A nanobody against a bacterial integrase SAM-like domain

An isoleucine sat exposed on one of the target's helices, a greasy spot with lysines and an aspartate close by. The target was a bacterial integrase SAM-like N-terminal domain-containing protein, possibly just one domain of it, and the binder was a 125-residue nanobody. All structures and outcomes here came from computation, with nothing measured at the bench.

Target sequence: MNEQKQLSEVIDLWKIDKKQYVKKSSFSAYTLLIENHLLPNFGNKIAIEEADVQNFVFQKLETGLSHKTIKDILIVLKMILKFGAKNKWLQYTPFDIQFPTEREKHTIEVLTKSDQKK

Starting nanobody: QVQLVESGGGLVQAGGSLRLACIASGRTFSIDITAWFRQAPGKEREFVAAIYSTDGGTYYGESVKGRFTISRDNAKNTVYLQMNRLKPEDTAVYFCAATEEDTLDRDKPSYYQFWGQGTQVTVSS

A model of the two together, with the target as the first chain:
Amino acid sequence: MNEQKQLSEVIDLWKIDKKQYVKKSSFSAYTLLIENHLLPNFGNKIAIEEADVQNFVFQKLETGLSHKTIKDILIVLKMILKFGAKNKWLQYTPFDIQFPTEREKHTIEVLTKSDQKK
Amino acid sequence: QVQLVESGGGLVQAGGSLRLACIASGRTFSIDITAWFRQAPGKEREFVAAIYSTDGGTYYGESVKGRFTISRDNAKNTVYLQMNRLKPEDTAVYFCAATEEDTLDRDKPSYYQFWGQGTQVTVSS
Repeated sequence: MNEQKQLSEVIDLWKIDKKQYVKKSSFSAYTLLIENHLLPNFGNKIAIEEADVQNFVFQKLETGLSHKTIKDILIVLKMILKFGAKNKWLQYTPFDIQFPTEREKHTIEVLTKSDQKK
Repeated sequence: QVQLVESGGGLVQAGGSLRLACIASGRTFSIDITAWFRQAPGKEREFVAAIYSTDGGTYYGESVKGRFTISRDNAKNTVYLQMNRLKPEDTAVYFCAATEEDTLDRDKPSYYQFWGQGTQVTVSS
């Protein structure tokens, strides 16, 4: 029962469990975030460190993802990590992740739209 | 077992402010999300705001975004809802709710295990 697993393996087991309790649309949303963001960045990891999650957040911000989307990805990650820790497949310590101010992003979008009018 | 008690409701004029408190007792360390919902007469419960215990992430319904602020004081096991620039449309019974399960469906009442009795907020014109 104390067999360590990669995150990808914990995700597979989590999906089987979670599918029983959630609506199809919610499950599809979780699956989308897992496939696009969690598996590519963390799937082969047996330990996920706060620094790696912080770097992931900064990288996703650079690609233009909103704070809301990134925070949703982290919520799904935490759900999976808690599930894995409860089953003793991995260890989980809560993260303290920093986000920059959204005001700067909003100001840039407004300027871009104004420039396009020209 | 978690018990929630709301306070701070009352009568206020439009444009005014109120601060609601939700005091939690029992096994409060297991709570993952605390939220506020509201229900006006004859209407369904509406999501107002939520706060995640792990990272303090906050989320708001569109009708209150920019006017309401949810916050947490872990030392007092209390979640606050600061309500500014109140409108008559904000008149409702405000309920505190909590769940021991993380979810992206934070705006769905069905995901919340524990509920307070509610506190009335009345905004007069």

Numbering runs sequentially along each chain, without an antibody scheme. That isoleucine, target I75, lay against the binder's Y52 and Y59 from CDR2 and L104 from CDR3. Around it, binder D32, D55, D102 and R106 made salt bridges to the target. This design was the first lead, and each step modified the current lead and was compared with it.

The first step swapped Y to L at position 52 and D to Q at position 55, both in CDR2, and was predicted to impair binding. Y52 had rested against target I75, and D55 had paired with target K78. The variant could not be placed reliably, so neither swap could be singled out.

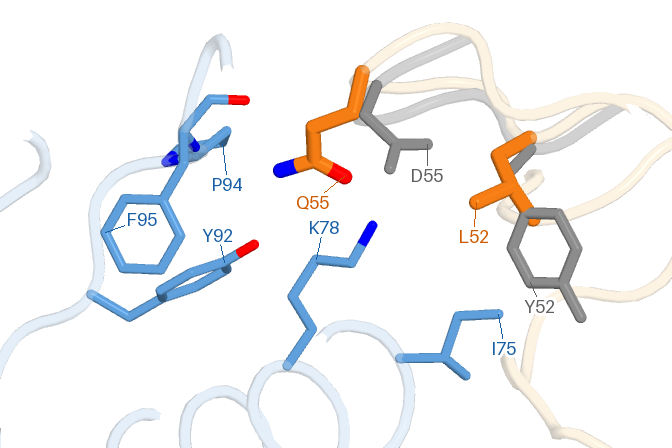
Y to L at 52 and D to Q at 55, laid onto the earlier pose near target I75 and K78, with old side chains gray, new ones orange and target residues blue. Dashes in these pictures mark polar contacts in a single prediction; the text counts only contacts that most of the models share.

Next came E to D at position 101 and R to L at position 106, in CDR3. The pair underperformed in silico. E101 had formed a salt bridge with target K18, and R106 with target D72. A shorter acid has less reach and leucine has no charge, but no dependable model emerged to show which mattered.

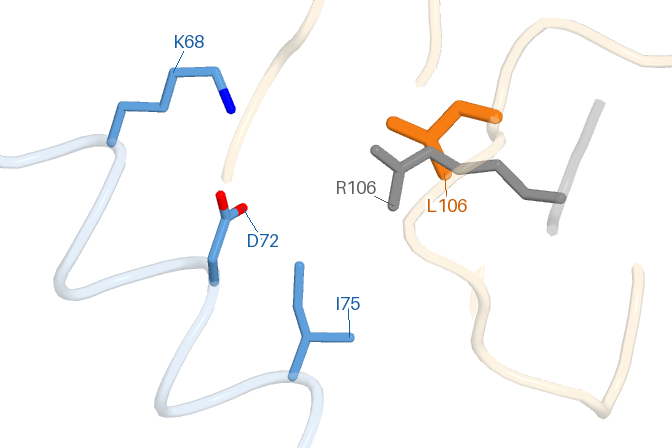
R to L at 106, near target K68, D72 and I75.

Swapping D to H at position 105 and Y to A at position 111 was predicted to be damaging. In CDR3, D105 had hydrogen-bonded to target S26, while Y111 only grazed target V22 and K23. The variant's placement was too uncertain to reveal new contacts.

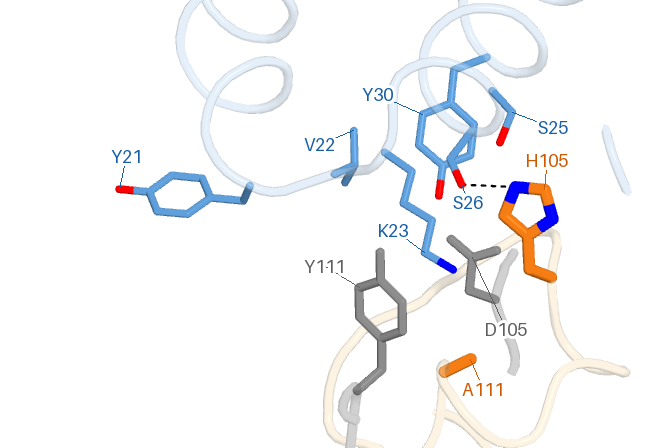
D to H at 105 and Y to A at 111, near target V22, K23 and S26.

With D to A at position 55 and T to S at position 99, the nanobody was predicted to bind far more tightly, and this became the current lead. A55 gave up the salt bridge to target K78 and simply nestled against that lysine. Binder T54 gained a backbone hydrogen bond to K78, and binder Y59 a hydrogen bond to target D72. Position 99 made no lasting contact either way. A small nonpolar residue may have let CDR2 settle better, although the swaps were not tested separately.

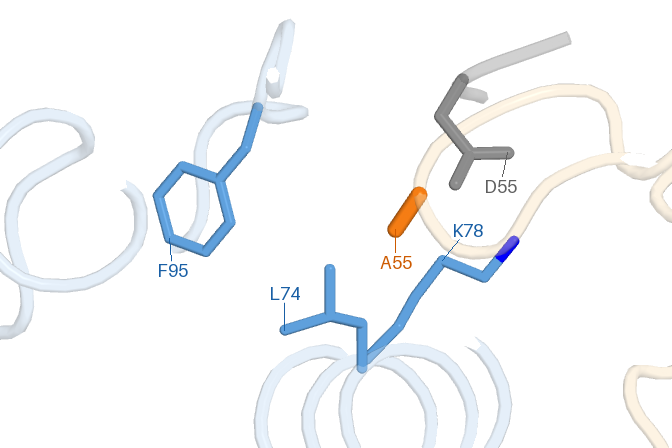
D to A at 55, near target L74, K78 and F95.

The fifth step, D to W at position 102 and L to I at position 104, was predicted to weaken binding. The tryptophan lay across target I75, K78 and M79 but forfeited the aspartate's salt bridges to K78 and K82. The isoleucine lost leucine's contact with target V76 and its backbone hydrogen bond to target Y30. Binder E101 regained its bridge to target K18, but CDR2 shed contacts. Added bulk apparently did not make up for lost charge pairing and fit.

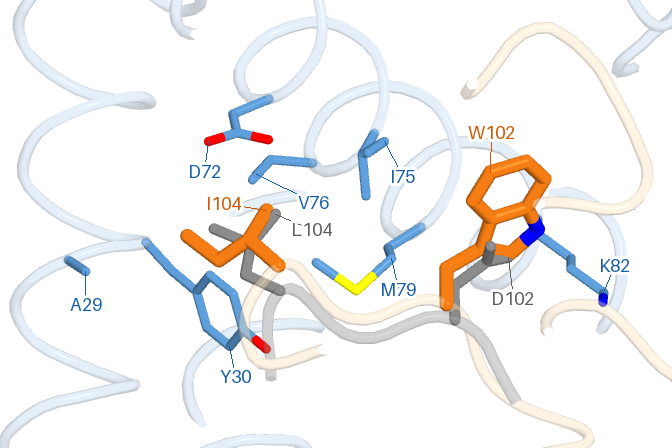
D to W at 102 and L to I at 104, near target Y30, I75, V76, M79 and K82.

A combination of G to A at position 57, D to E at position 105 and Y to K at position 111 outperformed the current lead in silico and replaced it. A57 firmed up a faint contact with target K71. The longer E105 kept the hydrogen bond to target S26 and also reached V22, while K111 just brushed target Y21. Elsewhere, binder D32 and S53 picked up target K78, as T54 lost its backbone bond there and D102 its bridge to target K82. The gain belonged to the swaps jointly.

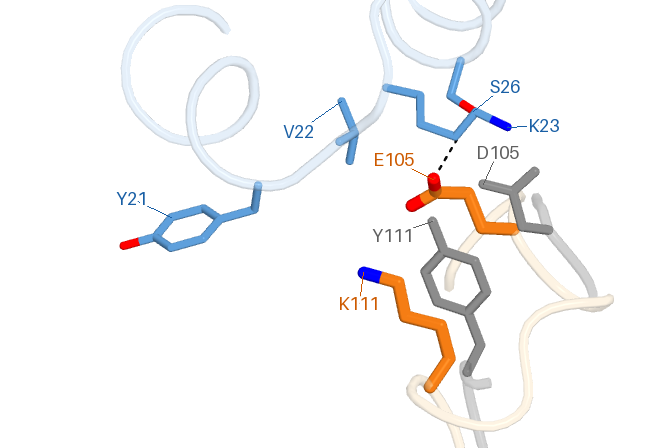
D to E at 105 and Y to K at 111, near target Y21, V22, K23 and S26.

The design with Y to N at position 52 and K to Y at position 108 was predicted to bind more weakly. Y108 replaced a like-charge approach to target K23 with packing and a hydrogen bond, which looked favorable. But N52 hardly reached target I75, binder Y59 lost its hydrogen bond to target D72, and binder D32 its bridge to target K82. Losing the ring over I75 may have outweighed the gains in CDR3.

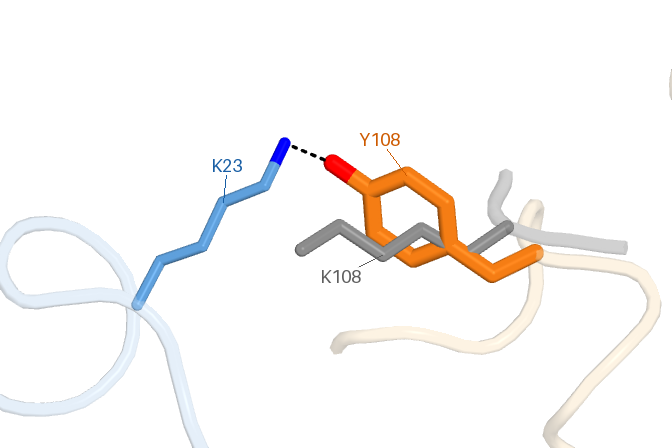
K to Y at 108, beside target K23.

Step eight combined A to G at position 55, D to E at position 102 and E to Y at position 105, and was predicted to be severely damaging. A55 had by then been touching target K71, D102 pairing with target K78, and E105 bonding to target S26. No credible arrangement was found for the variant, leaving the cause unresolved.

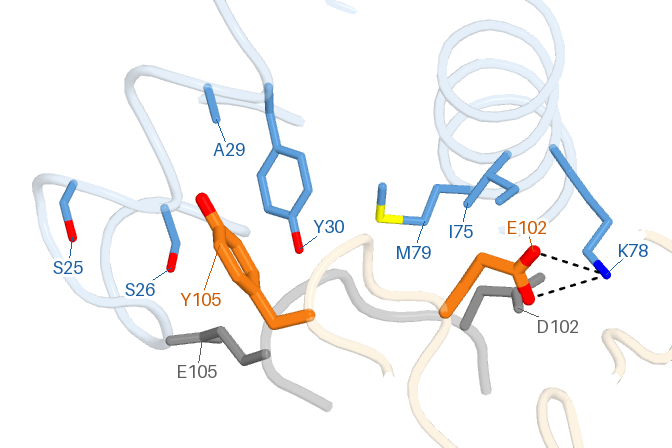
D to E at 102 and E to Y at 105, near target S26, Y30, K78 and M79.

Y to L at position 59, T to L at position 103 and K to L at position 108 together underperformed badly in silico. Y59 had lain along target K68, D72 and I75 and hydrogen-bonded to D72, T103 had bonded to target Y30, and K108 had sat near target K23. Leucine side chains cannot make such bonds, a plausible cost, though the complex could not be modelled with confidence.

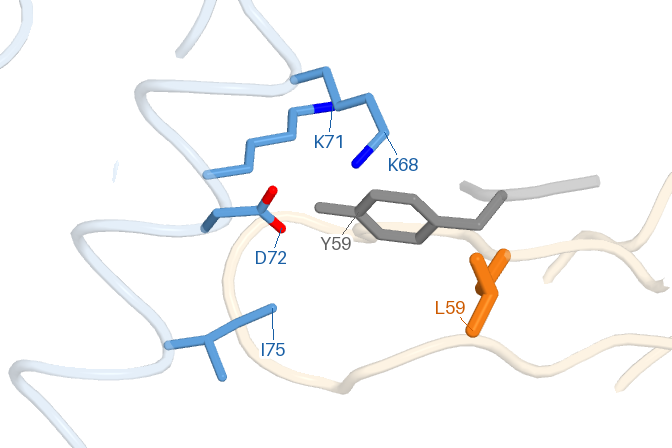
Y to L at 59, near target K68, K71, D72 and I75.

Changing K to S at position 108 and Q to K at position 113 was predicted to be advantageous, and both were carried forward. Serine withdrew a positive charge from beside target K23, and binder E105 gained a hydrogen bond to that lysine's backbone. Neither new CDR3 residue held a steady target contact, so relief of repulsion was the likeliest explanation.

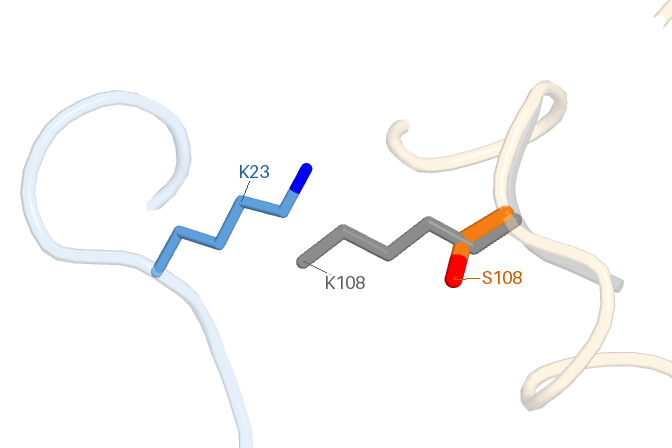
K to S at 108, beside target K23.

The next step paired Y to V at position 52 with Y to R at position 59 and was predicted to impair binding greatly. Both tyrosines had covered target I75. Arginine might in principle have paired with target D72, but it would also have brought positive charge toward target K68 and K71. There was no trustworthy pose to settle the question.

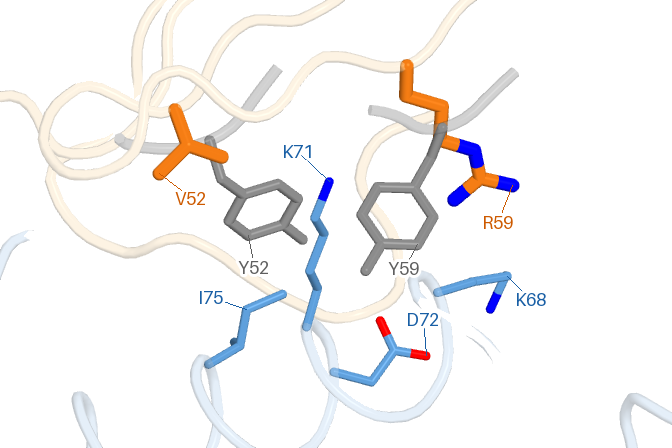
Y to V at 52 and Y to R at 59, near target K68, K71, D72 and I75.

T to I at position 54, with E to D at position 100, was predicted to improve binding and gave the new current lead. T54 had touched target L74 and I75 and hydrogen-bonded to K78. Isoleucine dropped that bond and leaned on all of them, probably exploiting the hydrocarbon stem of the lysine. Binder D102 also closed in on K78, while position 100 only skimmed target K82 before and after.

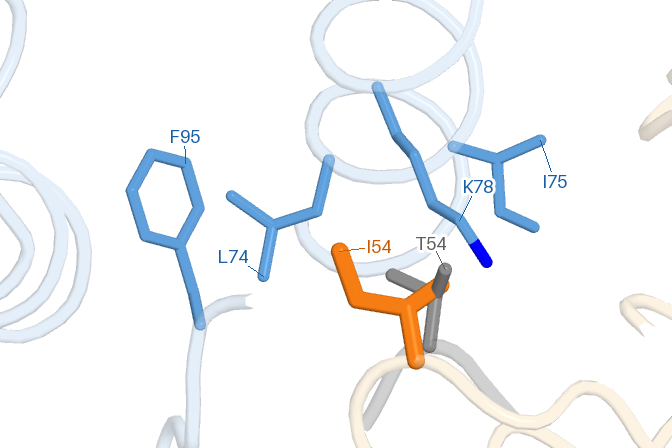
T to I at 54, near target L74, I75, K78 and F95.

A variant carrying A to G at position 55, T to S at position 103 and R to Y at position 106 was predicted to bind much more weakly. G55 made a backbone hydrogen bond to target K71 but lost alanine's packing against K71 and target F99. Y106 abandoned the salt bridge to target D72, and binder Y59 eased away from D72 too. Position 103 remained marginal, which pointed toward the other swaps.

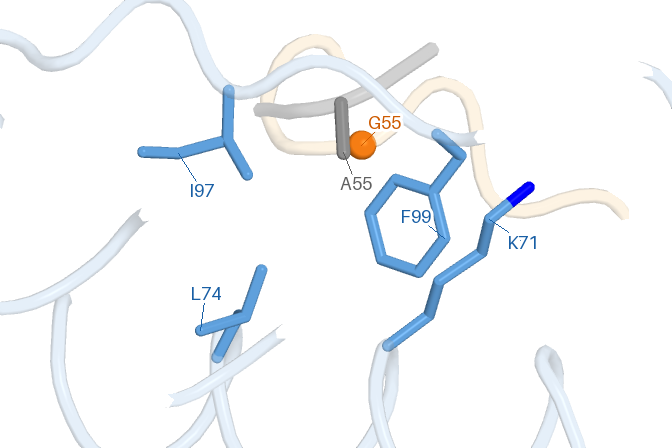
A to G at 55, near target K71, L74, I97 and F99.

Swapping D to Q at position 32, in CDR1, and A to W at position 57 was predicted to be highly damaging. Q32 traded salt bridges with target K78 and K82 for a hydrogen bond to K78. W57 spread from target K71 onto L74, I75 and F99, yet binder I54 lost its hold on I75 and K78, and binder S53 its bond to K78. The large ring may have displaced its own neighbors.

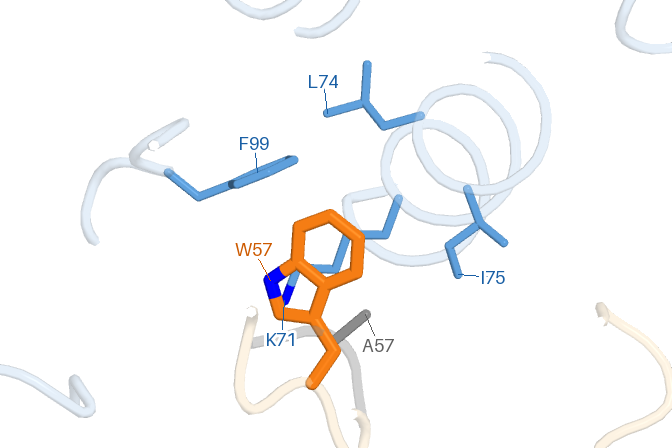
A to W at 57, near target K71, L74, I75 and F99.

R to S at position 106 with S to R at position 108 fell far short of the current lead in silico. S106 lost the bridge to target D72, while R108 pressed a positive charge against target K23. In effect, the arginine had moved from an acidic partner to a basic one.

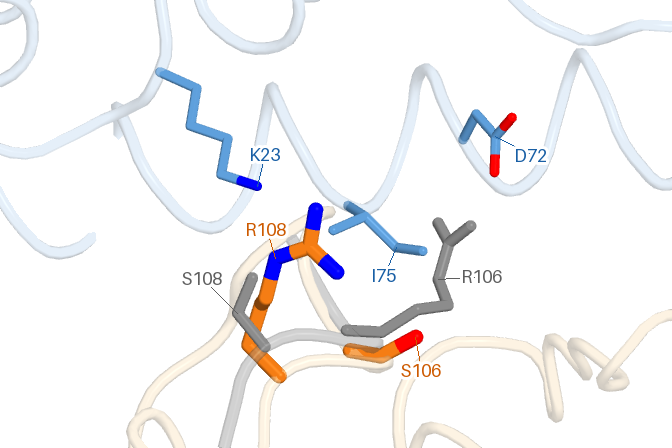
R to S at 106 and S to R at 108, near target K23, D72 and I75.

D to E at position 100 and S to D at position 108 were predicted to be tolerated, with essentially no change, and were not kept. E100 remained at the fringe of target K82. D108 formed no lasting contact, so an acid near target K23 did not deliver a salt bridge.

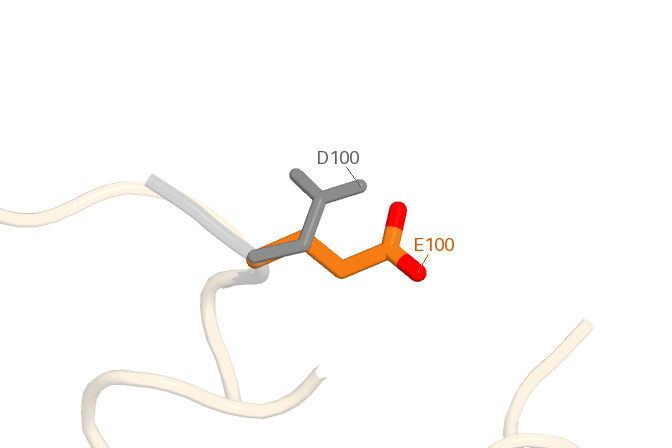
D to E at 100, with no target residue close enough to be drawn.

R to N at position 106 and S to K at position 108 were predicted to impair binding. N106 let go of target D72, and K108 restored the like charge beside target K23. Binder Y59 also lost its packing with D72, and binder L104 with target V76, suggesting that the disturbance spread into the center.

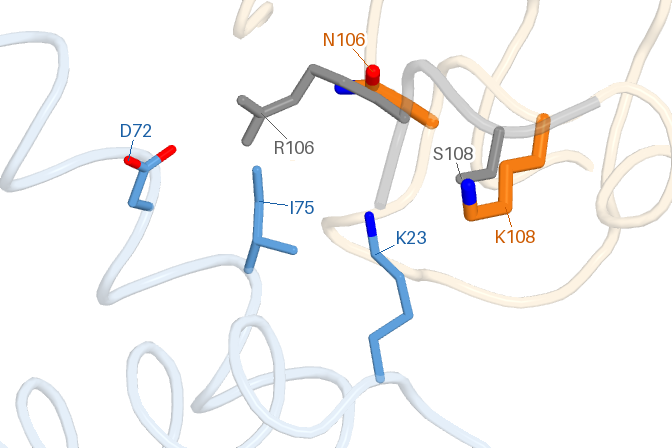
R to N at 106 and S to K at 108, near target K23, D72 and I75.

The best design was therefore the one from step twelve, which accumulated the swaps from steps four, six, ten and twelve. It had a confidently modelled interface and was predicted to bind far more tightly than the starting nanobody.

Final nanobody: QVQLVESGGGLVQAGGSLRLACIASGRTFSIDITAWFRQAPGKEREFVAAIYSIAGATYYGESVKGRFTISRDNAKNTVYLQMNRLKPEDTAVYFCAASDEDTLERDSPSKYKFWGQGTQVTVSS

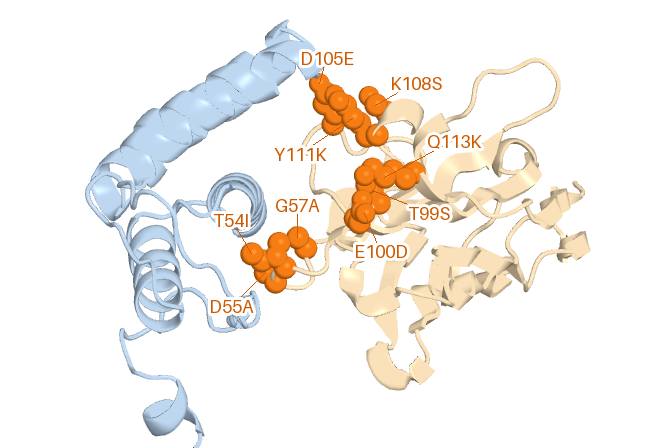
The final complex, with the target pale blue, the binder pale orange and side chains that differ from the start as orange spheres.

The predictions favored a close nonpolar cover over target I75: tyrosines at binder positions 52 and 59, isoleucine at 54, and leucine at 104, which also reached target Y30 and V76. Alanine suited binder positions 55 and 57, against target K71. Around this core, they favored aspartates at binder 32 and 102 and serine at 53 facing target K78, with D32 also serving target K82. Target D72 was best met by binder Y59 and R106, despite the arginine's closeness to target K68. At the edge, glutamate at binder 105 reached target K23 and S26, and lysine at 111 bonded to the backbone of target Y21.

The predictions argued against replacing either tyrosine or R106, against glycine at 55 and tryptophan at 57 or 102, and against positive charge at 108, where a small serine sufficed. Because every swap travelled with others, these were inferences from combinations. Overall, the modelled site favored a snug fit and well-placed charges over extra bulk.